# Nanobody variants against the helix-turn-helix protein from Acidaminococcaceae

Target, helix-turn-helix protein from Acidaminococcaceae: MDILEKECRRIGLNIMFRRKELQMTQETLASLSGVSRSRISDIERGREVFKISSLMLIAEALQIDYRELLK

Starting nanobody (VHH), numbered sequentially along the chain: QVQLQESGGGLVQAGGSLRLSCAVSGSFDIIVDTDWYRQAPGKQRELVASLSDDGNTDYADSVKGRFTITRDNAKNTVYLQMNSLKPEDTAVYYCHAYIYNADASDPTADYWGQGTQVTVSS

A model of the two together, with the target as the first chain:
């Protein structure tokens, strides 16, 4: 598993955990971020190499700085 | 280690129903997603149904309205209810799980079952 895939999986987990901390569904996150629900699912699973713009929209919806999702 | 054990396959007449089961066992923290894939002879493996941990489902167009994926969290078991079966549904069906384990050096990993044969006669 290459470094890009590992990083996408790690960031995807951070998104999922923050979403669950807020008791938010994937559908609600999709609505708030403008990113489709299926893309949210793929991003959380680490199955998609996402754009930083998508990450920023997701972070805004999660009420967190996108850089915190990179940690 | 995580293991996926499939069951419930078999021979059924067209129009019939089957329920596949996939029991997830072993050491893990979170089952992030579970999926069912299928592979017909001479074809590539294709996604049939997906279930996220918050209950969202996705289905291949060819099975929408006929197949339902569900999970029993108490038993760590995922099911695929297959109704209105067609000969085209004949394939080996594989359970797949994406699993988080905080104690592993790679905290996420994909696990596959051995496959269960579904045969739909006309």
């Amino acid at each position: 598993m290459d470094i890009l895939e590992k990083e996408c999986r790690r960031i995807g987990l951070n998104i999922m955990f923050r979403r669950k901390e807020l008791q938010m569904t994937q559908e609600t996150l999709a609505s708030l971020s403008g990113v489709s629900r299926s893309r949210i699912s793929d991003i959380e699973r680490g199955r998609e190499v996402f754009k930083i713009s998508s990450l920023m929209l997701i972070a805004e919806a999660l009420q967190i700085d996108y850089r915190e999702l990179l940690k | 280690q995580v293991q996926l054990q499939e069951s419930g396959g078999g021979l059924v007449q067209a129009g019939g129903s089957l329920r596949l089961s996939c029991a997830v066992s072993g050491s893990f923290d979170i089952i992030v997603d579970t999926d069912w894939y299928r592979q017909a002879p001479g074809k590539q493996r294709e996604l049939v149904a997906s279930l996220s941990d918050d209950g969202n489902t996705d289905y291949a167009d060819s099975v929408k309205g006929r197949f339902t994926i569900t999970r029993d969290n108490a038993k760590n078991t995922v099911y695929l209810q297959m109704n209105s079966l067609k000969p085209e549904d004949t394939a080996v069906y594989y359970c797949h799980a994406y699993i988080y384990n905080a104690d592993a050096s790679d905290p996420t990993a994909d696990y596959w079952g051995q496959g269960t044969q579904v045969t739909v006669s006309s």

Structures and outcomes here are all computed, not measured, so read every statement about binding as a prediction.

1. The first variant carries three mutations in the starting design: S to T at position 52 and D to Y at position 53, both in CDR2, and Y to R at position 98 in CDR3. It is predicted to bind worse than the parent, which stays in place. In the parent, D53 forms a salt bridge with target K20, Y98 packs against target R9 and R45, and S52 makes only slight contact with target Q26. The model of the variant is too uncertain to show what the new side chains do. One likely problem is R98, which brings a positive charge to a spot already lined by two target arginines, but the three mutations are not separated here.

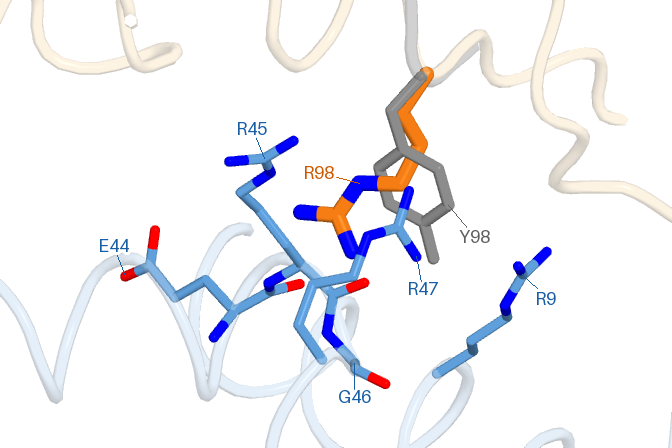
Close-up of Y98R, with the variant laid onto the earlier design's pose: old side chain gray, new one orange, and target residues R9, E44, R45, G46 and R47 blue. Throughout, dashed lines are the polar contacts of just the one model drawn; only those that persist from model to model count as bonds in the text.

2. The next variant combines D to I at position 35 in CDR1 with N to H at position 56 and D to E at position 58, both in CDR2. It underperforms the parent in silico, and none of the three is kept. Before the change, N56 hydrogen-bonds to target Q26 and packs on target R37, D58 forms a salt bridge with R37, and D35 lightly touches target R45. No reliable pose emerges for the variant, so its new contacts are unknown. I35 gives up a negative charge near a basic patch, which may contribute, though the result belongs to the trio.

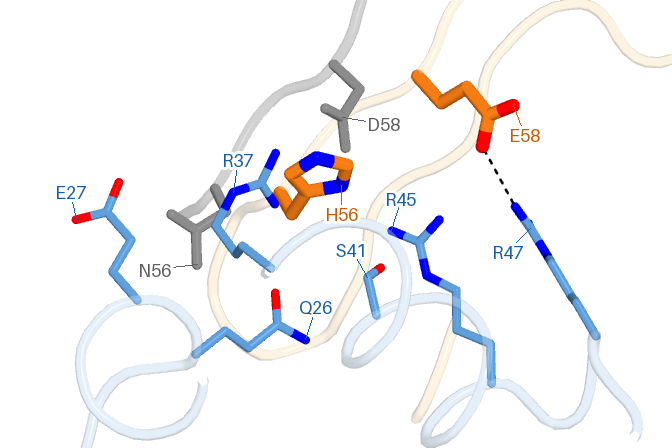
Close-up of N56H and D58E, with target residues Q26, E27, R37, S41, R45 and R47.

3. Here D to E at position 58 is tried alone. The variant scores above the parent and becomes the new parent. D58 had a salt bridge with target R37; E58 instead bridges target R45 and R47, although it also sits near the like-charged target D42. Around it, V32 and S52 now pack on R45, N56 no longer packs on R37, and D54 still hydrogen-bonds to Q26 but no longer to that residue's backbone. The longer acid probably helps by pairing with two arginines instead of one. The result also suggests that D58E was not what held back the previous trio, at least by itself.

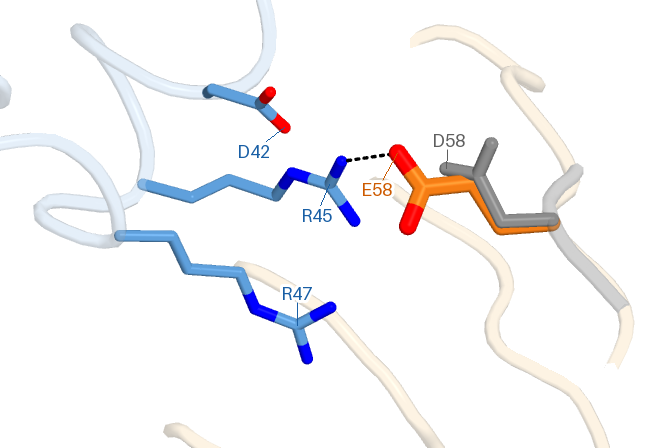
Close-up of D58E, with the old binder laid onto the new pose and target residues D42, R45 and R47 drawn.

4. Two mutations go onto the E58 parent: D to S at position 53 in CDR2 and D to G at position 103 in CDR3. Together they are predicted to bind better, and both are carried forward. D53 had a salt bridge with target K20, whereas S53 only grazes target M16. Position 103 has no steady contact with the target before or after, and S50 loses a hydrogen bond to R45. On paper the interface has only lost contacts, so the contacts do not explain the gain, and nothing here shows which mutation matters more.

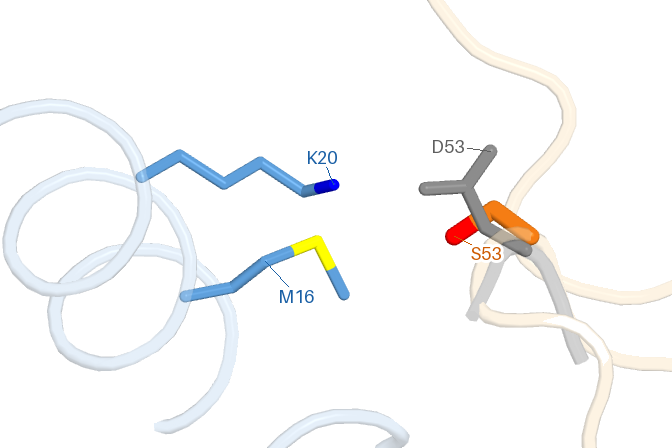
Close-up of D53S, with target residues M16 and K20.

5. This variant changes E to Y at position 58 in CDR2, and Y to W at position 98 and D to K at position 110 in CDR3. It scores far below the parent, so all three are dropped. The parent has E58 in a salt bridge with target R47, Y98 packed on R9 and R45, and D110 in a salt bridge with R9. The variant's own pose cannot be trusted. A plausible reason for the large drop is charge: two acids facing target arginines are gone, and K110 would place a positive charge opposite R9. The separate shares remain unknown.

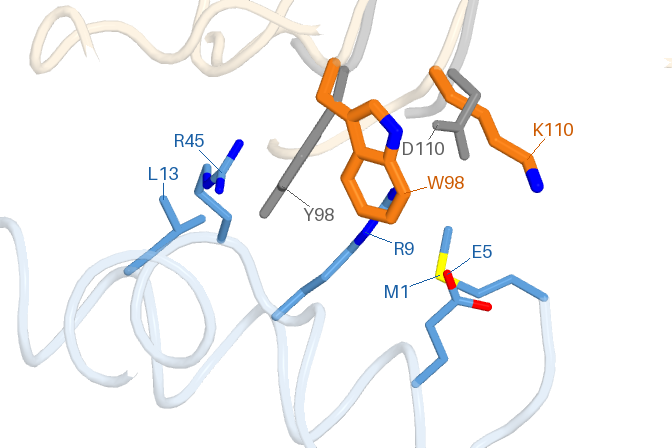
Close-up of Y98W and D110K, with the variant laid onto the earlier design's pose and target residues M1, E5, R9, L13 and R45 drawn.

6. N to T at position 56 in CDR2 is paired with T to W at position 108 in CDR3. The pair underperforms by a wide margin in silico, and the parent is unchanged. N56 was hydrogen-bonded to target Q26, R37 and S41, while T108 lightly touched target M1, K6, R9 and L13. The modelling does not settle on a pose for the variant. The bulk of W108 may be hard to fit where a small threonine makes only light contact, but the loss of N56 could matter just as much.

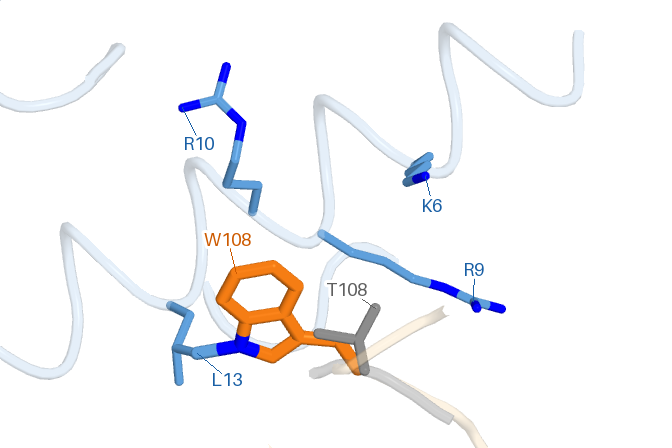
Close-up of T108W, with target residues K6, R9, R10 and L13.

7. A single mutation follows, D to E at position 54 in CDR2. The variant scores level with the parent and is not adopted. D54 forms salt bridges with target R19 and K20, packs on Q26 and lies near the like-charged target E44. E54 keeps both salt bridges and the packing, the closeness to E44 is no longer seen, and S50 gains a hydrogen bond to R45. Retaining the negative charge probably accounts for the even result.

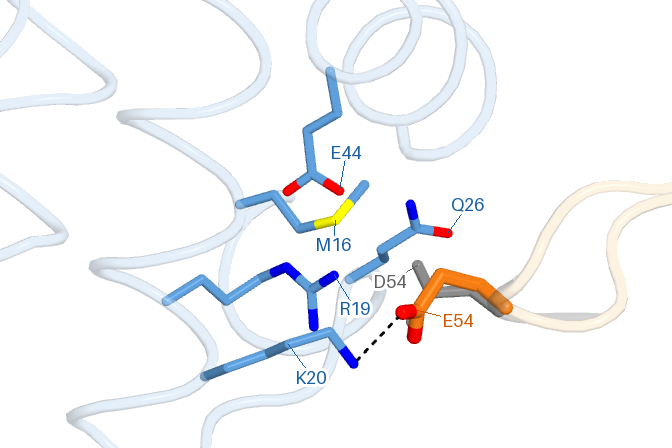
Close-up of D54E, with target residues M16, R19, K20, Q26 and E44.

8. Three mutations arrive together: S to N at position 50 and N to I at position 56, both in CDR2, and Y to R at position 98 in CDR3. The variant is predicted to bind far worse, and the parent stays. S50 had a hydrogen bond to target R47, N56 had hydrogen bonds to Q26, R37 and S41, and Y98 packed on R9 and R45. No dependable pose is available for the replacements. I56 cannot hydrogen-bond through its side chain, so a polar network is probably lost there, though R98 and N50 may also share the blame.

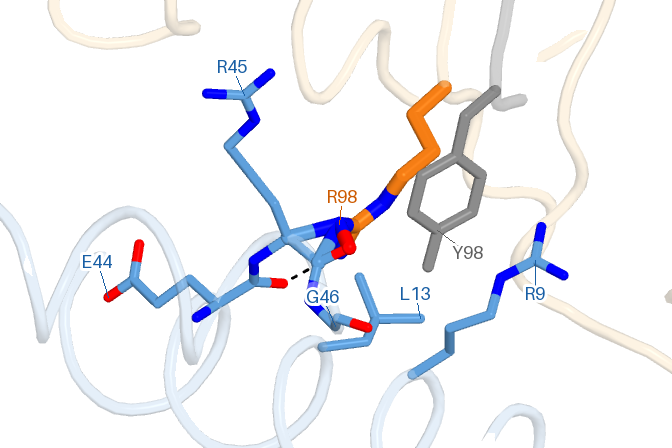
Close-up of Y98R, with target residues R9, L13, E44, R45 and G46.

9. The mutation is I to L at position 30 in CDR1, on its own. Despite how conservative it looks, the variant scores far below the parent and is set aside. I30 packs on target F17; what L30 does is unclear, because the variant's pose is not modelled with confidence. The two side chains are equally greasy and differ only in shape, so the known contacts do not explain a drop of this size.

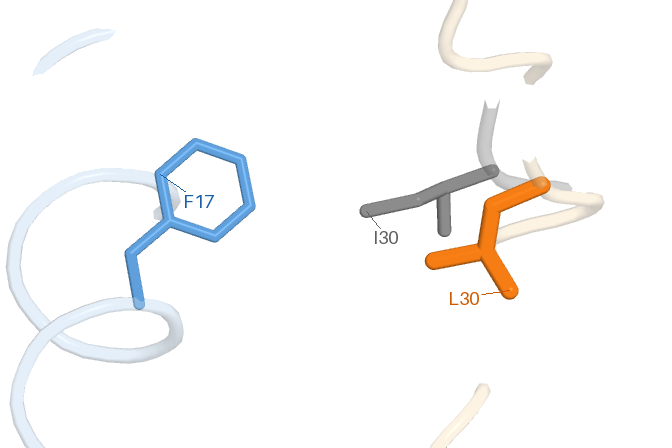
Close-up of I30L, with the variant laid onto the earlier design's pose and target residue F17 drawn.

10. D to E at position 35 in CDR1 is the only change. It makes no real difference to the predicted ranking, and D35 is retained. Both the old and the new side chain form a salt bridge with target R47. The extra length of glutamate seems to be tolerated here because the charge pairing survives.

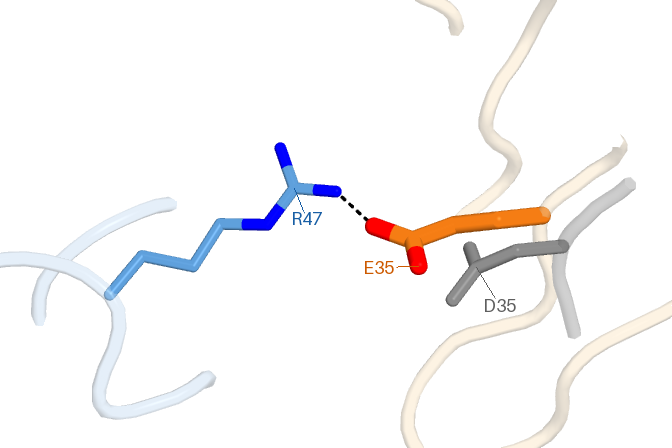
Close-up of D35E, with target residue R47.

11. Position 54 in CDR2 changes again, this time from D to K. The variant underperforms the parent by a wide margin in silico, and D54 remains. D54 bridges target R19 and K20 and packs on Q26, with target E44 close by. The K54 model is not reliable enough to read contacts from. Reversing the charge opposite two basic residues is the likely fault, in keeping with the level score of D54E, which preserves the charge.

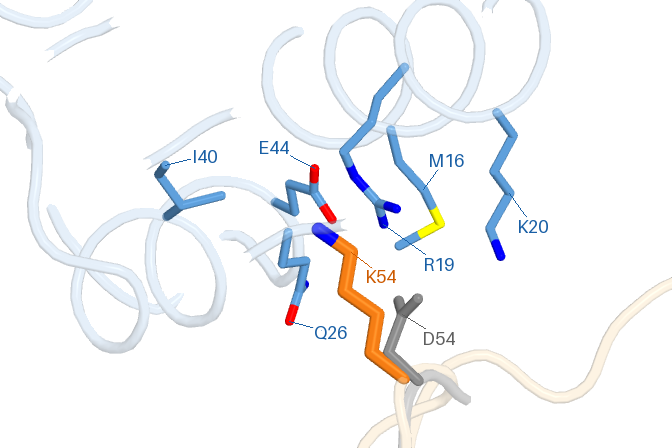
Close-up of D54K, with the variant laid onto the earlier design's pose and target residues M16, R19, K20, Q26, I40 and E44 drawn.

12. D to E at position 33 in CDR1 is tested alone. The variant outperforms the parent in silico, and E33 is carried forward. Both acids pack on target R45 and form salt bridges with R45 and R47, so the direct contacts are the same. Elsewhere V32 stops packing on R45 and D35 loses its salt bridge with R47. Keeping the negative charge fits the chemistry of the site, but the contacts do not show why glutamate should be better than aspartate.

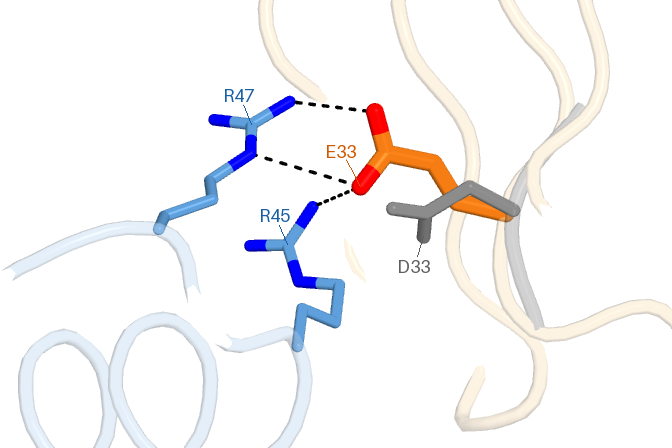
Close-up of D33E, with target residues R45 and R47.

13. Three mutations are combined on the E33 parent: I to L at position 30 in CDR1, and D to E at position 54 and E to D at position 58 in CDR2. The variant is predicted to bind better, and all three are kept, returning position 58 to its original aspartate. L30 touches target M16 and F17 only lightly, where I30 packed on F17. E54 keeps its salt bridges with R19 and K20 and its packing on Q26, but loses a hydrogen bond to Q26. D58 bridges R45 and R47, where E58 bridged R47 alone and sat near target D42. N56 loses a hydrogen bond to R37. Less crowding of like charges may help, but no single mutation can be credited, and I30L did very poorly alone in an earlier parent.

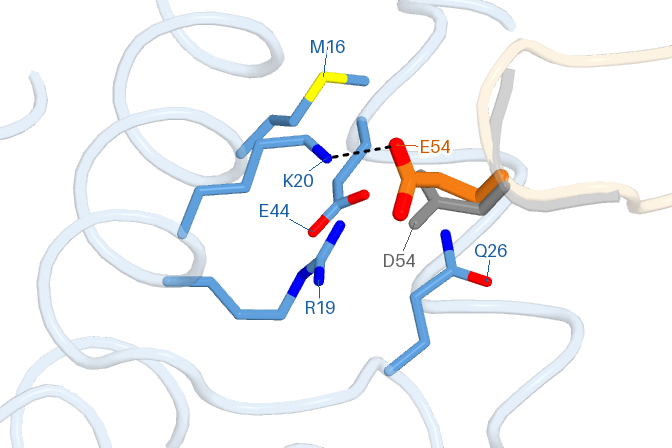
Close-up of D54E, with target residues M16, R19, K20, Q26 and E44.

14. Now S to H is tried at position 52 in CDR2. The variant scores far below the parent, so S52 stays. S52 packs on target R45; H52 does too, and adds hydrogen bonds to S41 and R45, while N56 gains one to R37. In exchange, S50 loses its hydrogen bond to R47 and D58 its salt bridge with R47. The bulkier histidine may disturb these neighbours, though the contact changes alone hardly account for so large a drop.

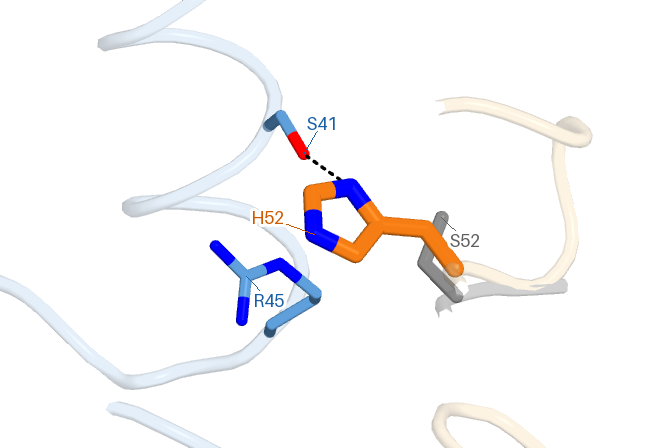
Close-up of S52H, with target residues S41 and R45.

15. At position 53 in CDR2, S changes to Y. The variant is predicted to bind worse than the parent and is not carried forward. S53 only brushes target M16, while Y53 packs on K20, and D35 gains a salt bridge with R47. The model therefore shows added contacts alongside a lower rank, a mismatch that the contacts leave unexplained.

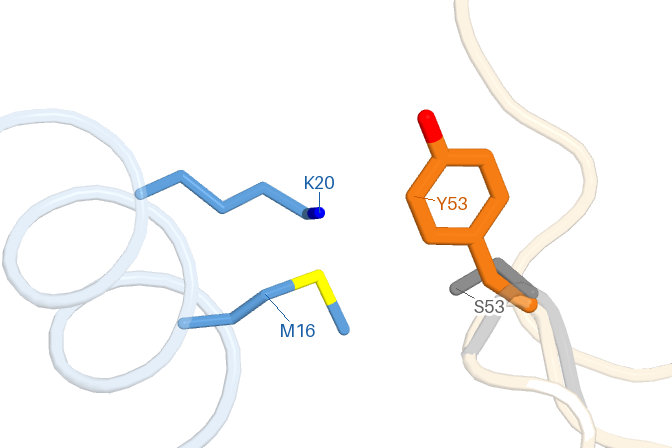
Close-up of S53Y, with target residues M16 and K20.

16. This variant brings in three large aromatics: L to F at position 30 in CDR1, and Y to W at position 98 and T to W at position 108 in CDR3. It is predicted to bind far worse, and the parent holds. L30 lightly touched target M16 and F17, Y98 packed on R9 and R45, and T108 lightly touched M1, R9 and L13. The variant's pose is too uncertain to interpret. So much added bulk may be hard to accommodate, but the trio does not show which position suffers most.

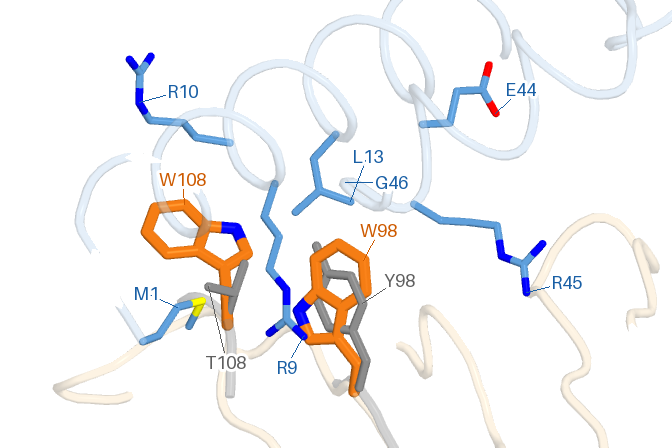
Close-up of T108W and Y98W, with target residues M1, R9, R10, L13, E44, R45 and G46.

17. Y to W at position 98 in CDR3 is made alone. The variant scores below the parent, and Y98 is retained. W98 keeps the packing on target R9 and R45 and adds L13. D35 gains a salt bridge with R47, and the backbone of T108 gains a hydrogen bond to R9, while E33 no longer packs on R45. Tryptophan is larger and lacks tyrosine's hydroxyl, but the mostly richer contacts do not explain the lower score.

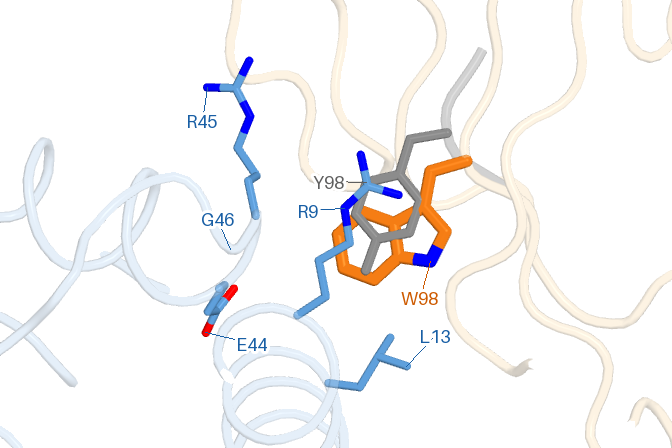
Close-up of Y98W, with target residues R9, L13, E44, R45 and G46.

The overall best is the variant from paragraph 13. It differs from the starting design by I30L, D33E, D53S, D54E and D103G, and is predicted to bind far better than that design.

Final design: QVQLQESGGGLVQAGGSLRLSCAVSGSFDLIVETDWYRQAPGKQRELVASLSSEGNTDYADSVKGRFTITRDNAKNTVYLQMNSLKPEDTAVYYCHAYIYNAGASDPTADYWGQGTQVTVSS

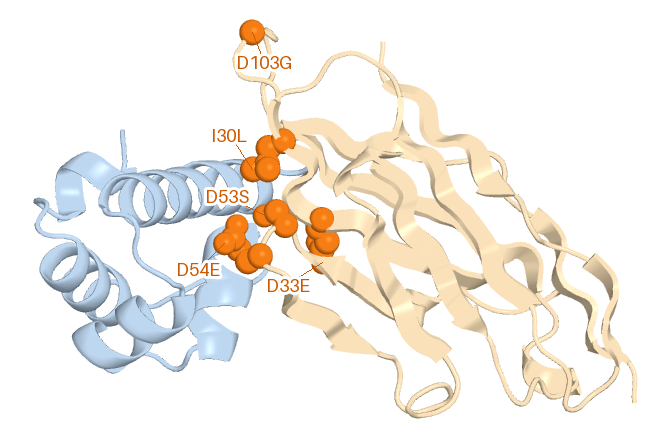
The whole final complex, with the target pale blue, the binder pale orange, and the side chains that differ from the start shown as orange spheres.

What this target wants from a binder

The target's surface here is rich in arginine and lysine, and the predictions favor a binder that meets it with well-placed acids. In the final model, E33 and D58 bridge target R45 and R47, E54 bridges R19 and K20, D110 bridges R9, and D106 bridges K6. Aspartate and glutamate both work at 54 and 58, and glutamate is favored at 33. Reversing the charge at 54 is strongly disfavored by itself; at 110 it appears only within a failing trio. More acid is not always better, since a design without D53 ranks higher, though D103G changed alongside it.

Between the charges, the predictions favor small or polar side chains in CDR2. S50 hydrogen-bonds to R47, S52 packs on R45, and N56 hydrogen-bonds to Q26 and S41. Histidine at 52 and tyrosine at 53 each lower the rank alone, even while adding contacts. Every replacement of N56 sits in a losing combination, so keeping asparagine is sensible but not proven.

In CDR3, tyrosine is the favored choice at 98, against R9 and R45: tryptophan alone ranks lower, and arginine appears only in losing groups. Y100 packs on L13 and F17 and was never varied. Tryptophan at 108 is best avoided, although it too was seen only in combinations. Position 30 depends on context, with leucine failing in one parent and belonging to the winning trio in another, so test it again whenever its surroundings change.